# Editing a minibinder against a RimI-like enzyme from Leptospira

The target is a ribosomal protein S18 acetylase RimI-like enzyme from Leptospira, or possibly one domain of it: MKIRQANYKDISKITPVFDEYRQFYGQPTNIIGANRFLQDRMEHAQSIIFLAEDPNSGEIAGFTQLYPVFSSISMQRSYILNDLFVKNKFRKQGIAKQLIAEAKSFTKSNSGKGLELSTSTHNKEARALYAKEGFEQETEFLTYFWKSV

The starting design is a 74-residue minibinder: QPVDFAAMTAQQTVAYLFKAAARGDAKDVRAMGEHFLDLESEDAETIKEFLRPALRNMIDDGHPELEDILARLQ

In silico complex, binder last:
């Protein structure tokens, strides 16, 4: 697999994979909305996407999407690893690890503080992957959510 | 079997477009451009919004035969 950073010309190829990702988590298909969302994030420098691409066919096997954030105390950019998805037929080939490695390299190259993520308590595979990849569970801070609607 | 765009939702049509463009199917994408060219519905205008950049990308990727249909969709 070739791992590379996506640009705006890649959005139409990513959109079906992103829509599949959303459907995997119970959302209805929305190709139009997915395309507009991805374009808006990239155009406003609100996301960075890395692709796993088959070098022979050009098929997108998976992706990860980072959202930039900031640490005020460190005065430093940081990133949320918000999405990580590998299409079912490409699983068990180390692609998720390759995408995470690229995200780590990008973070370092951009003097980022680190990568943070959240995963479901029920997702044993994701939790095992992130632990193996050196992510540590946060134990000193709580996250609070206020629902606006 | 020929694709019946009139029986498809806008979501299905845009999904089909992205797949056809990704595989470089200039004949299918041209047929989409010709089908939607003179349609004025909200769905048709939405589909044209995605057709124009797809055609431009395919032209840049080695399908100059699509220049004329893109020009007509402008």
């Amino acid at each position: 697999m070739k791992i590379r950073q996506a640009n705006y010309k890649d959005i139409s190829k990513i959109t079906p994979v992103f829509d599949e990702y959303r459907q995997f988590y119970g959302q209805p298909t929305n190709i139009i909305g997915a395309n507009r969302f991805l374009q808006d994030r990239m155009e406003h420098a609100q996301s960075i996407i890395f692709l796993a691409e088959d070098p022979n066919s050009g098929e997108i096997a998976g992706f990860t999407q980072l959202y930039p954030v900031f640490s005020s105390i460190s005065m430093q950019r940081s990133y949320i690893l918000n999405d990580l998805f590998v299409k079912n037929k490409f699983r068990k080939q180390g692609i998720a690890k390759q995408l995470i490695a690229e995200a780590k390299s990008f973070t370092k190259s951009n003097s980022g503080k680190g990568l943070e993520l959240s995963t479901s308590t029920h997702n044993k595979e994701a939790r095992a992957l992130y632990a193996k990849e050196g992510f540590e569970q946060e134990t000193e801070f709580l996250t609070y959510f206020w629902k606006s609607v | 079997q020929p694709v019946d765009f009139a029986a498809m939702t806008a979501q299905q049509t845009v999904a089909y477009l992205f797949k056809a463009a990704a595989r470089g199917d200039a004949k299918d994408v041209r047929a989409m451009g010709e089908h939607f060219l003179d349609l004025e519905s909200e769905d048709a205008e939405t589909i044209k919004e995605f057709l124009r950049p797809a055609l431009r990308n395919m032209i840049d990727d080695g399908h100059p035969e699509l220049e004329d249909i893109l020009a007509r969709l402008q």

The site spans two helical stretches of the target. One carries Lys9, Ser12, Lys13, Thr15 and Pro16, and the other carries Ile31, Ile32, Asn35, Arg36 and Gln39, with Thr29 and Asn30 in the loop just before it. The binder meets this surface with its first and third helices.

Every structure and outcome here is a computed prediction, and none has been tested in the lab. Each trial edits the best design so far, called the incumbent, and is compared with it.

## Trial 1: Gln11→Asn + Ala22→Asn + Asn57→Gln

These three edits together leave predicted affinity about the same. In the binder's first helix, Asn11 keeps Gln11's hydrogen bonds to the backbone of the target's Ile31 and Ile32, but loses the one to Asn30. Further along, Ala22 only grazes the target's Lys13, whereas Asn22 hydrogen-bonds to Ser12. In the third helix, Gln57 rests against the target's Lys9, which Asn57 hardly reaches. The new contacts bring no net benefit, and the starting design remains the incumbent.

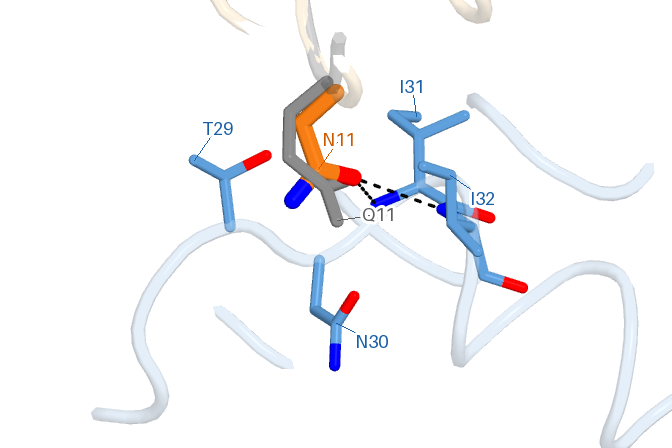
Gln11→Asn beside the target's Thr29, Asn30, Ile31 and Ile32, with the old side chain in gray, the new one in orange and target residues in blue. Dashes in these pictures mark polar contacts in a single prediction; the description keeps to bonds found in a majority of the models.

## Trial 2: Gln11→Asn

Alone, this edit is computed to be neutral. Asparagine offers the same amide as glutamine on a side chain one carbon shorter. It again gives up the hydrogen bond to the target's Asn30, while still lying against Asn30 and Ile32 and bonding to the backbone of Ile31 and Ile32. That suggests the Asn30 bond is dispensable. The incumbent stays.

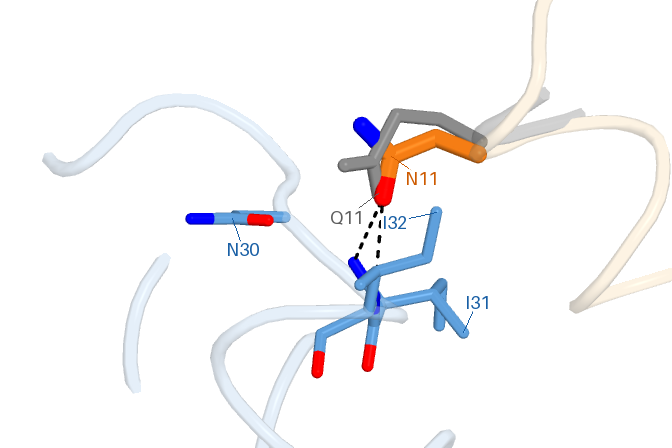
Gln11→Asn with the target's Asn30, Ile31 and Ile32.

## Trial 3: Pro53→Met

This edit is a predicted loss. Pro53, in the binder's third helix, has no lasting contact with the target, and the methionine variant cannot be placed on the target with confidence. Proline restricts the backbone, so replacing it may alter the helix, but the contacts offer no explanation. The edit is dropped.

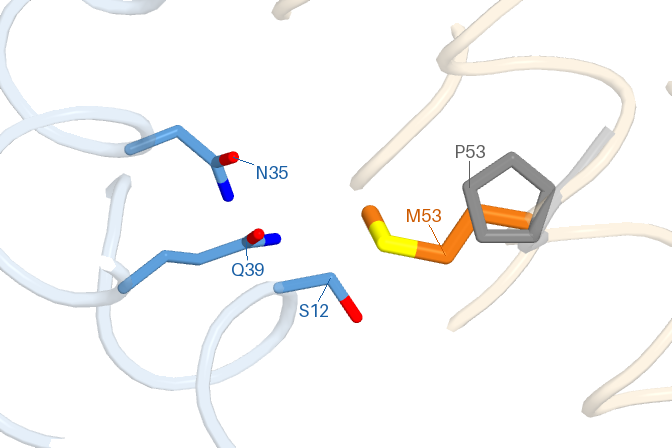
Pro53→Met laid onto the earlier design's pose, near the target's Ser12, Asn35 and Gln39.

## Trial 4: Ala7→Gly

Predicted affinity is essentially unchanged. Position 7 lies in a binder loop, where neither alanine nor the more flexible glycine holds a contact with the target. Elsewhere, the binder's Thr46 stops touching the target's Ile32, at no apparent cost. The incumbent is retained.

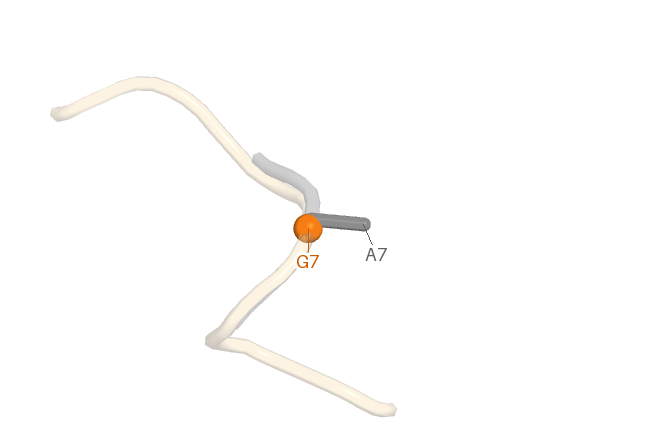
Ala7→Gly, with no target residue close enough to be drawn.

## Trial 5: Gln11→Leu + Phe18→Leu + Asp60→Phe

The combination is expected to reduce affinity. In the incumbent, Gln11 hydrogen-bonds around the target's Ile31, Phe18 spreads across Ser12, Thr15, Ile31 and Asn35, and Asp60 forms a salt bridge with Lys9. The edits remove an amide, shrink a broad hydrophobic side chain and erase a charge. Any of these could explain why no reliable binding pose emerges, and none is kept.

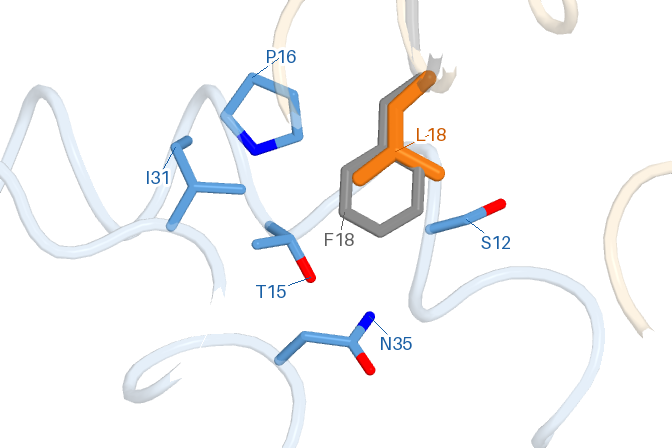
Phe18→Leu laid onto the earlier design's pose, among the target's Ser12, Thr15, Pro16, Ile31 and Asn35.

## Trial 6: Ala22→Asn

This edit yields neither a predicted gain nor a loss. Where alanine only brushes the target's Lys13, Asn22 leans on it and hydrogen-bonds to Ser12, including its backbone. An amide suits this polar patch, but surface hydrogen bonds compete with water, which may limit their worth. The incumbent stands.

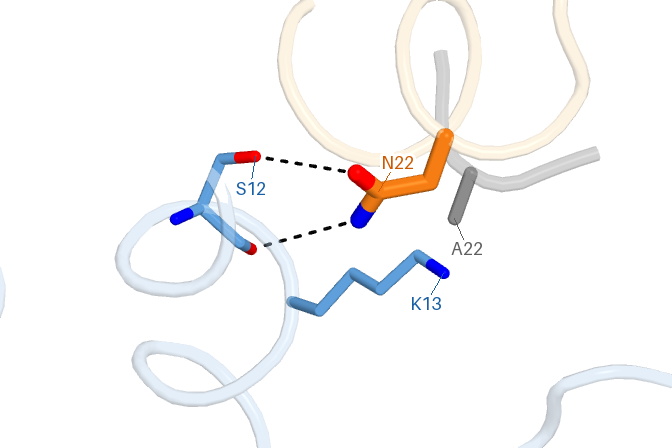
Ala22→Asn next to the target's Ser12 and Lys13.

## Trial 7: Ala10→Leu

The change is computed to make little difference. Ala10, in the binder's first helix, scarcely reaches the target's Ile32, and leucine extends far enough to pack against it. The binder's Lys19 also meets the target's Pro16, while Thr46 leaves Ile32. One contact with Ile32 may simply be replacing another. The edit is not adopted.

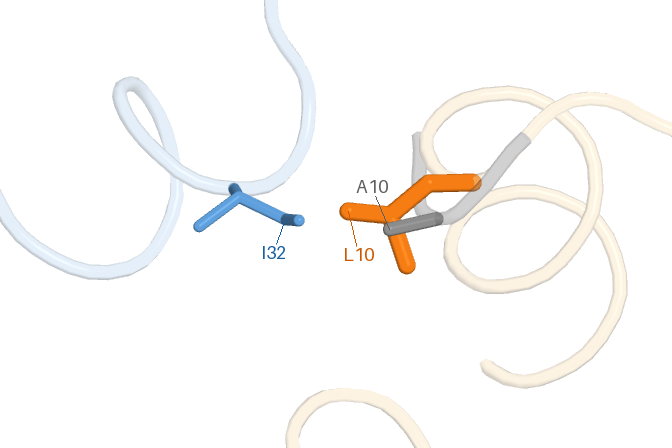
Ala10→Leu beside the target's Ile32.

## Trial 8: Val14→Ile

This substitution is computed to be unfavorable. The binder's Val14 nestles against the target's Ile31 and Ile32, and with isoleucine the binding pose becomes uncertain. The two side chains differ by a single carbon, so the likely inference is a snug fit with little spare room. Val14 stays.

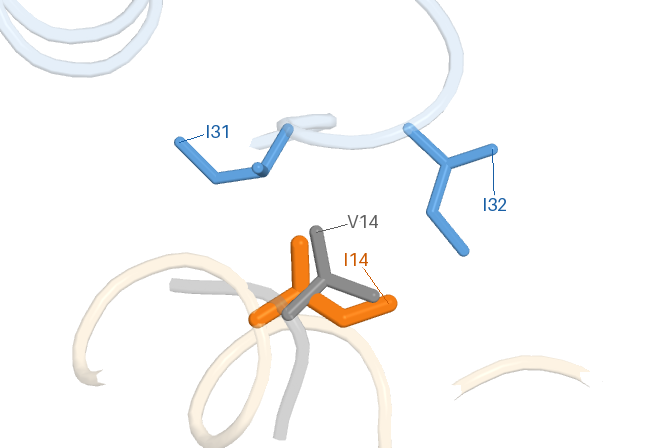
Val14→Ile at the target's Ile31 and Ile32.

## Trial 9: Gln11→Tyr + Val14→Met + Ala22→Tyr

The result is a predicted loss. All three edits add bulk to the binder's first helix, replacing the amide that bonds to the target's backbone, the valine against Ile31 and Ile32, and the alanine near Lys13. No dependable pose is found. Crowding at position 14 would fit trial 8, though either tyrosine could also be responsible. The incumbent is unchanged.

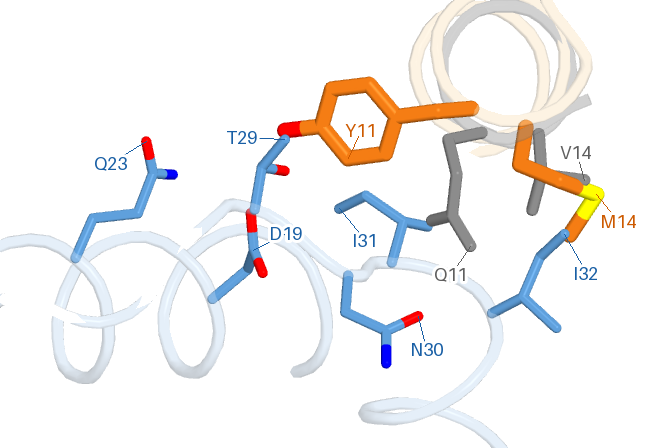
Gln11→Tyr and Val14→Met laid onto the earlier design's pose, with target residues including Asn30, Ile31 and Ile32.

## Trial 10: Glu49→Tyr + Phe50→Gln + Asn57→Asp

These third-helix edits are expected to reduce affinity. The incumbent's Glu49 pairs with the target's Arg36, Phe50 covers Ile32 and Asn35, and Asn57 skims Lys9. The variant gives up the charge at 49 and the aromatic ring at 50, and has no trustworthy pose, despite a new acid that might complement Lys9. Uncovering the hydrophobic Ile32 is a plausible cause, but blame cannot be assigned. All three are discarded.

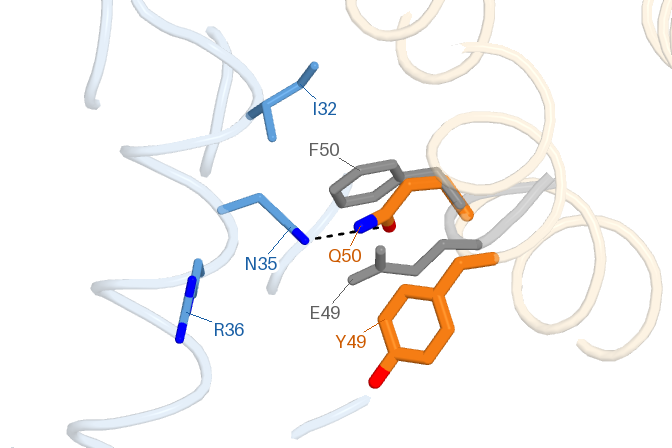
Phe50→Gln and Glu49→Tyr with the target's Ile32, Asn35 and Arg36.

## Trial 11: Val14→Ile + Ala15→Pro + Glu49→Arg

This set is computed to be unfavorable. It repeats the isoleucine that was a predicted loss alone. It also puts a helix-disrupting proline where Ala15 touches the target's Ile31, and a positive charge where Glu49 pairs with the target's positive Arg36. The complex is not modelled with confidence, so these possible liabilities remain inferences. The incumbent stays.

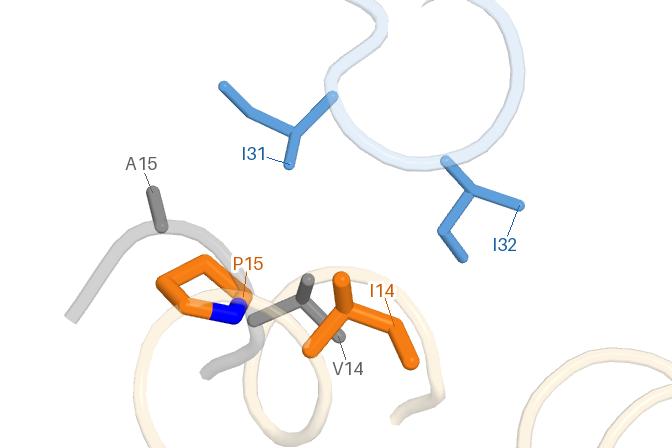
Val14→Ile and Ala15→Pro beside the target's Ile31 and Ile32.

## Trial 12: Gln11→Asn + Ala20→Val + Ala22→Asn

This combination is a predicted gain. Asn11 keeps the backbone hydrogen bonds to the target's Ile31 and Ile32, loses the bond to Asn30, and now packs against Ile31 instead of Ile32. Asn22 bonds to Ser12 and rests on Lys13, while the binder's Thr46 comes away from Ile32.

Position 20, also in the first helix, makes no persistent target contact as alanine or valine. Each asparagine was neutral alone, so Val20 may help indirectly through the binder's own packing, but it is never tested separately. All three edits enter the new incumbent.

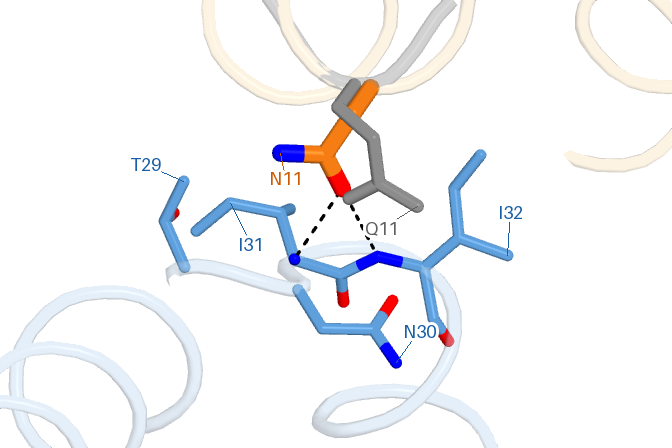
Gln11→Asn alongside the target's Thr29, Asn30, Ile31 and Ile32.

## Trial 13: Ala10→Leu

On this incumbent, the edit is expected to enhance affinity. Leu10 again turns a glancing contact with the target's Ile32 into hydrophobic packing. Next door, the binder's Asn11 gains a hydrogen bond to Thr29 and loses the one to Ile32's backbone.

The same edit was neutral in trial 7. This time Thr46 has already left Ile32, so leucine may add coverage without displacing any, and the shift at Asn11 could help too. Leu10 is carried forward.

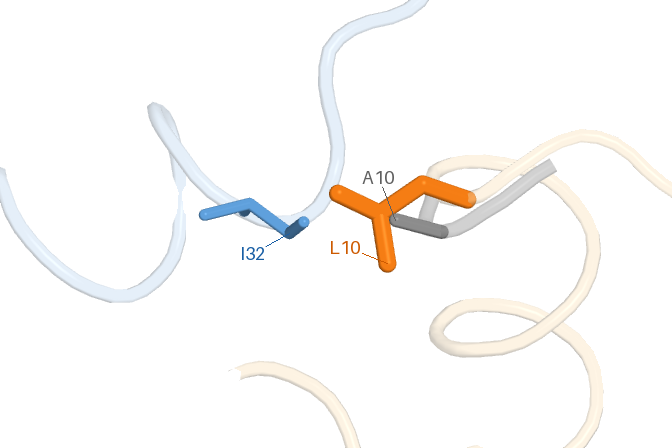
Ala10→Leu with the target's Ile32.

## Trial 14: Glu49→Asp

Shortening this acid is computed to be roughly neutral. The binder's Glu49 forms a salt bridge with the target's Arg36, whereas Asp49 keeps the charge but makes no stable contact. The direct bridge therefore seems to contribute little, although a nearby negative charge may still matter. The incumbent keeps Glu49.

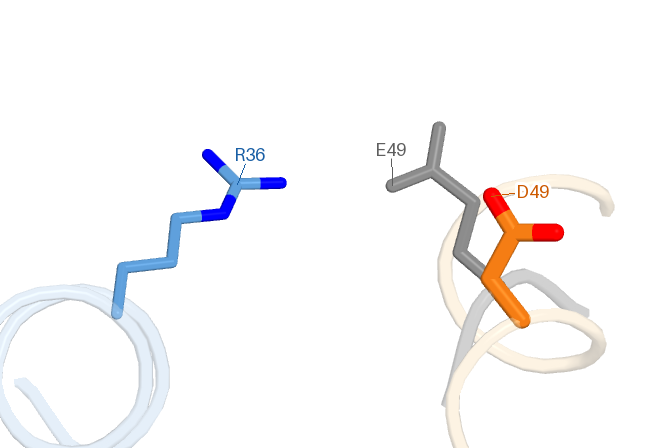
Glu49→Asp near the target's Arg36.

## Trial 15: Pro53→Met + Asn57→Gln

The pair is computed to be favorable. Where Asn57 just grazes the target's Lys9, the longer Gln57 hydrogen-bonds to Lys9's backbone and to Ser12. Met53 lightly touches the target's Asn35 and Gln39, where proline had no regular contact.

On the starting design, Met53 alone was a predicted loss, and Gln57 in trial 1 only packed against Lys9. Perhaps removing proline lets the third helix present the glutamine better, or perhaps the intervening edits matter. Neither gets sole credit, and both join the incumbent.

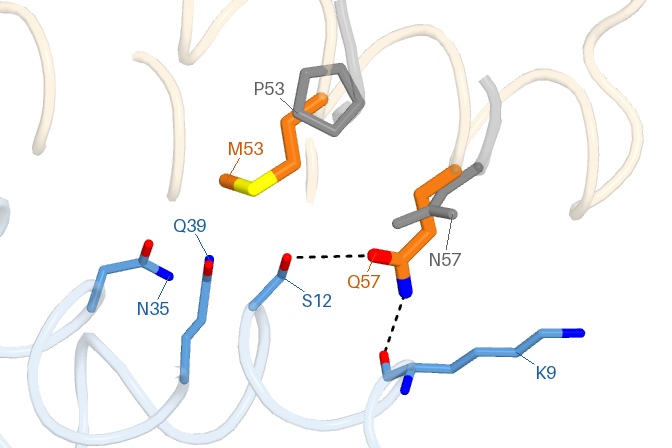
Asn57→Gln and Pro53→Met with the target's Lys9, Ser12, Asn35 and Gln39.

## Trial 16: Ala54→Met

This edit is expected to enhance affinity. Ala54, in the binder's third helix, makes no sustained contact with the target, but methionine reaches Ser12 and packs against it. The long, flexible side chain probably fills a gap, and may shelter the neighboring hydrogen bonds from water. Met54 is kept.

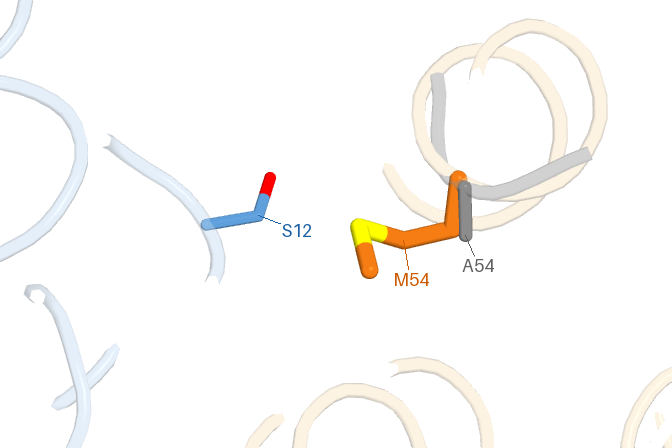
Ala54→Met beside the target's Ser12.

## The final design

The best design overall carries Ala10→Leu + Gln11→Asn + Ala20→Val + Ala22→Asn + Pro53→Met + Ala54→Met + Asn57→Gln. It represents a large predicted gain over the start, and its interface is modelled with confidence.

Its sequence is: QPVDFAAMTLNQTVAYLFKVANRGDAKDVRAMGEHFLDLESEDAETIKEFLRMMLRQMIDDGHPELEDILARLQ

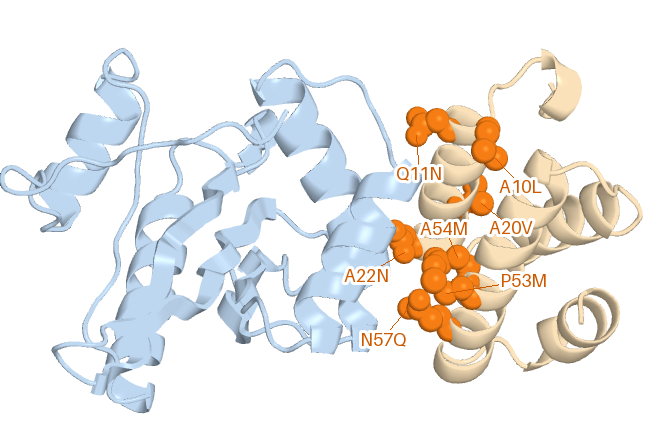
The whole final complex, with the target in pale blue, the binder in pale orange and side chains that differ from the start as orange spheres.

## What this target wants from a binder

The predictions favor hydrophobic cover for the target's Ile31 and Ile32. The binder supplies it with leucine at 10, a compact valine at 14, alanine at 15, and phenylalanines at 18 and 50, whose rings also reach the target's Asn35. An amide at 11 adds hydrogen bonds to the target's Thr29 and the backbone of Ile31.

Around the target's Ser12, the predictions favor packing from the binder's Phe18 and Met54, together with amides that can reach exposed backbone: Asn22 for Ser12 and Gln57 for Lys9. Salt bridges look less central. The binder's Glu49 can be shortened without a predicted loss, and the bridge from Asp60 to the target's Lys9 is absent from the final interface.

The clearest thing to avoid is extra bulk at binder position 14. Hydrophobic or aromatic residues at 11, proline at 15, loss of either phenylalanine and loss of the acid at 49 also deserve caution, though each was tried only alongside other edits. Val20 and Met53 are favored only as parts of combinations, and an edit that is neutral or unfavorable in one design can be part of a predicted gain in another.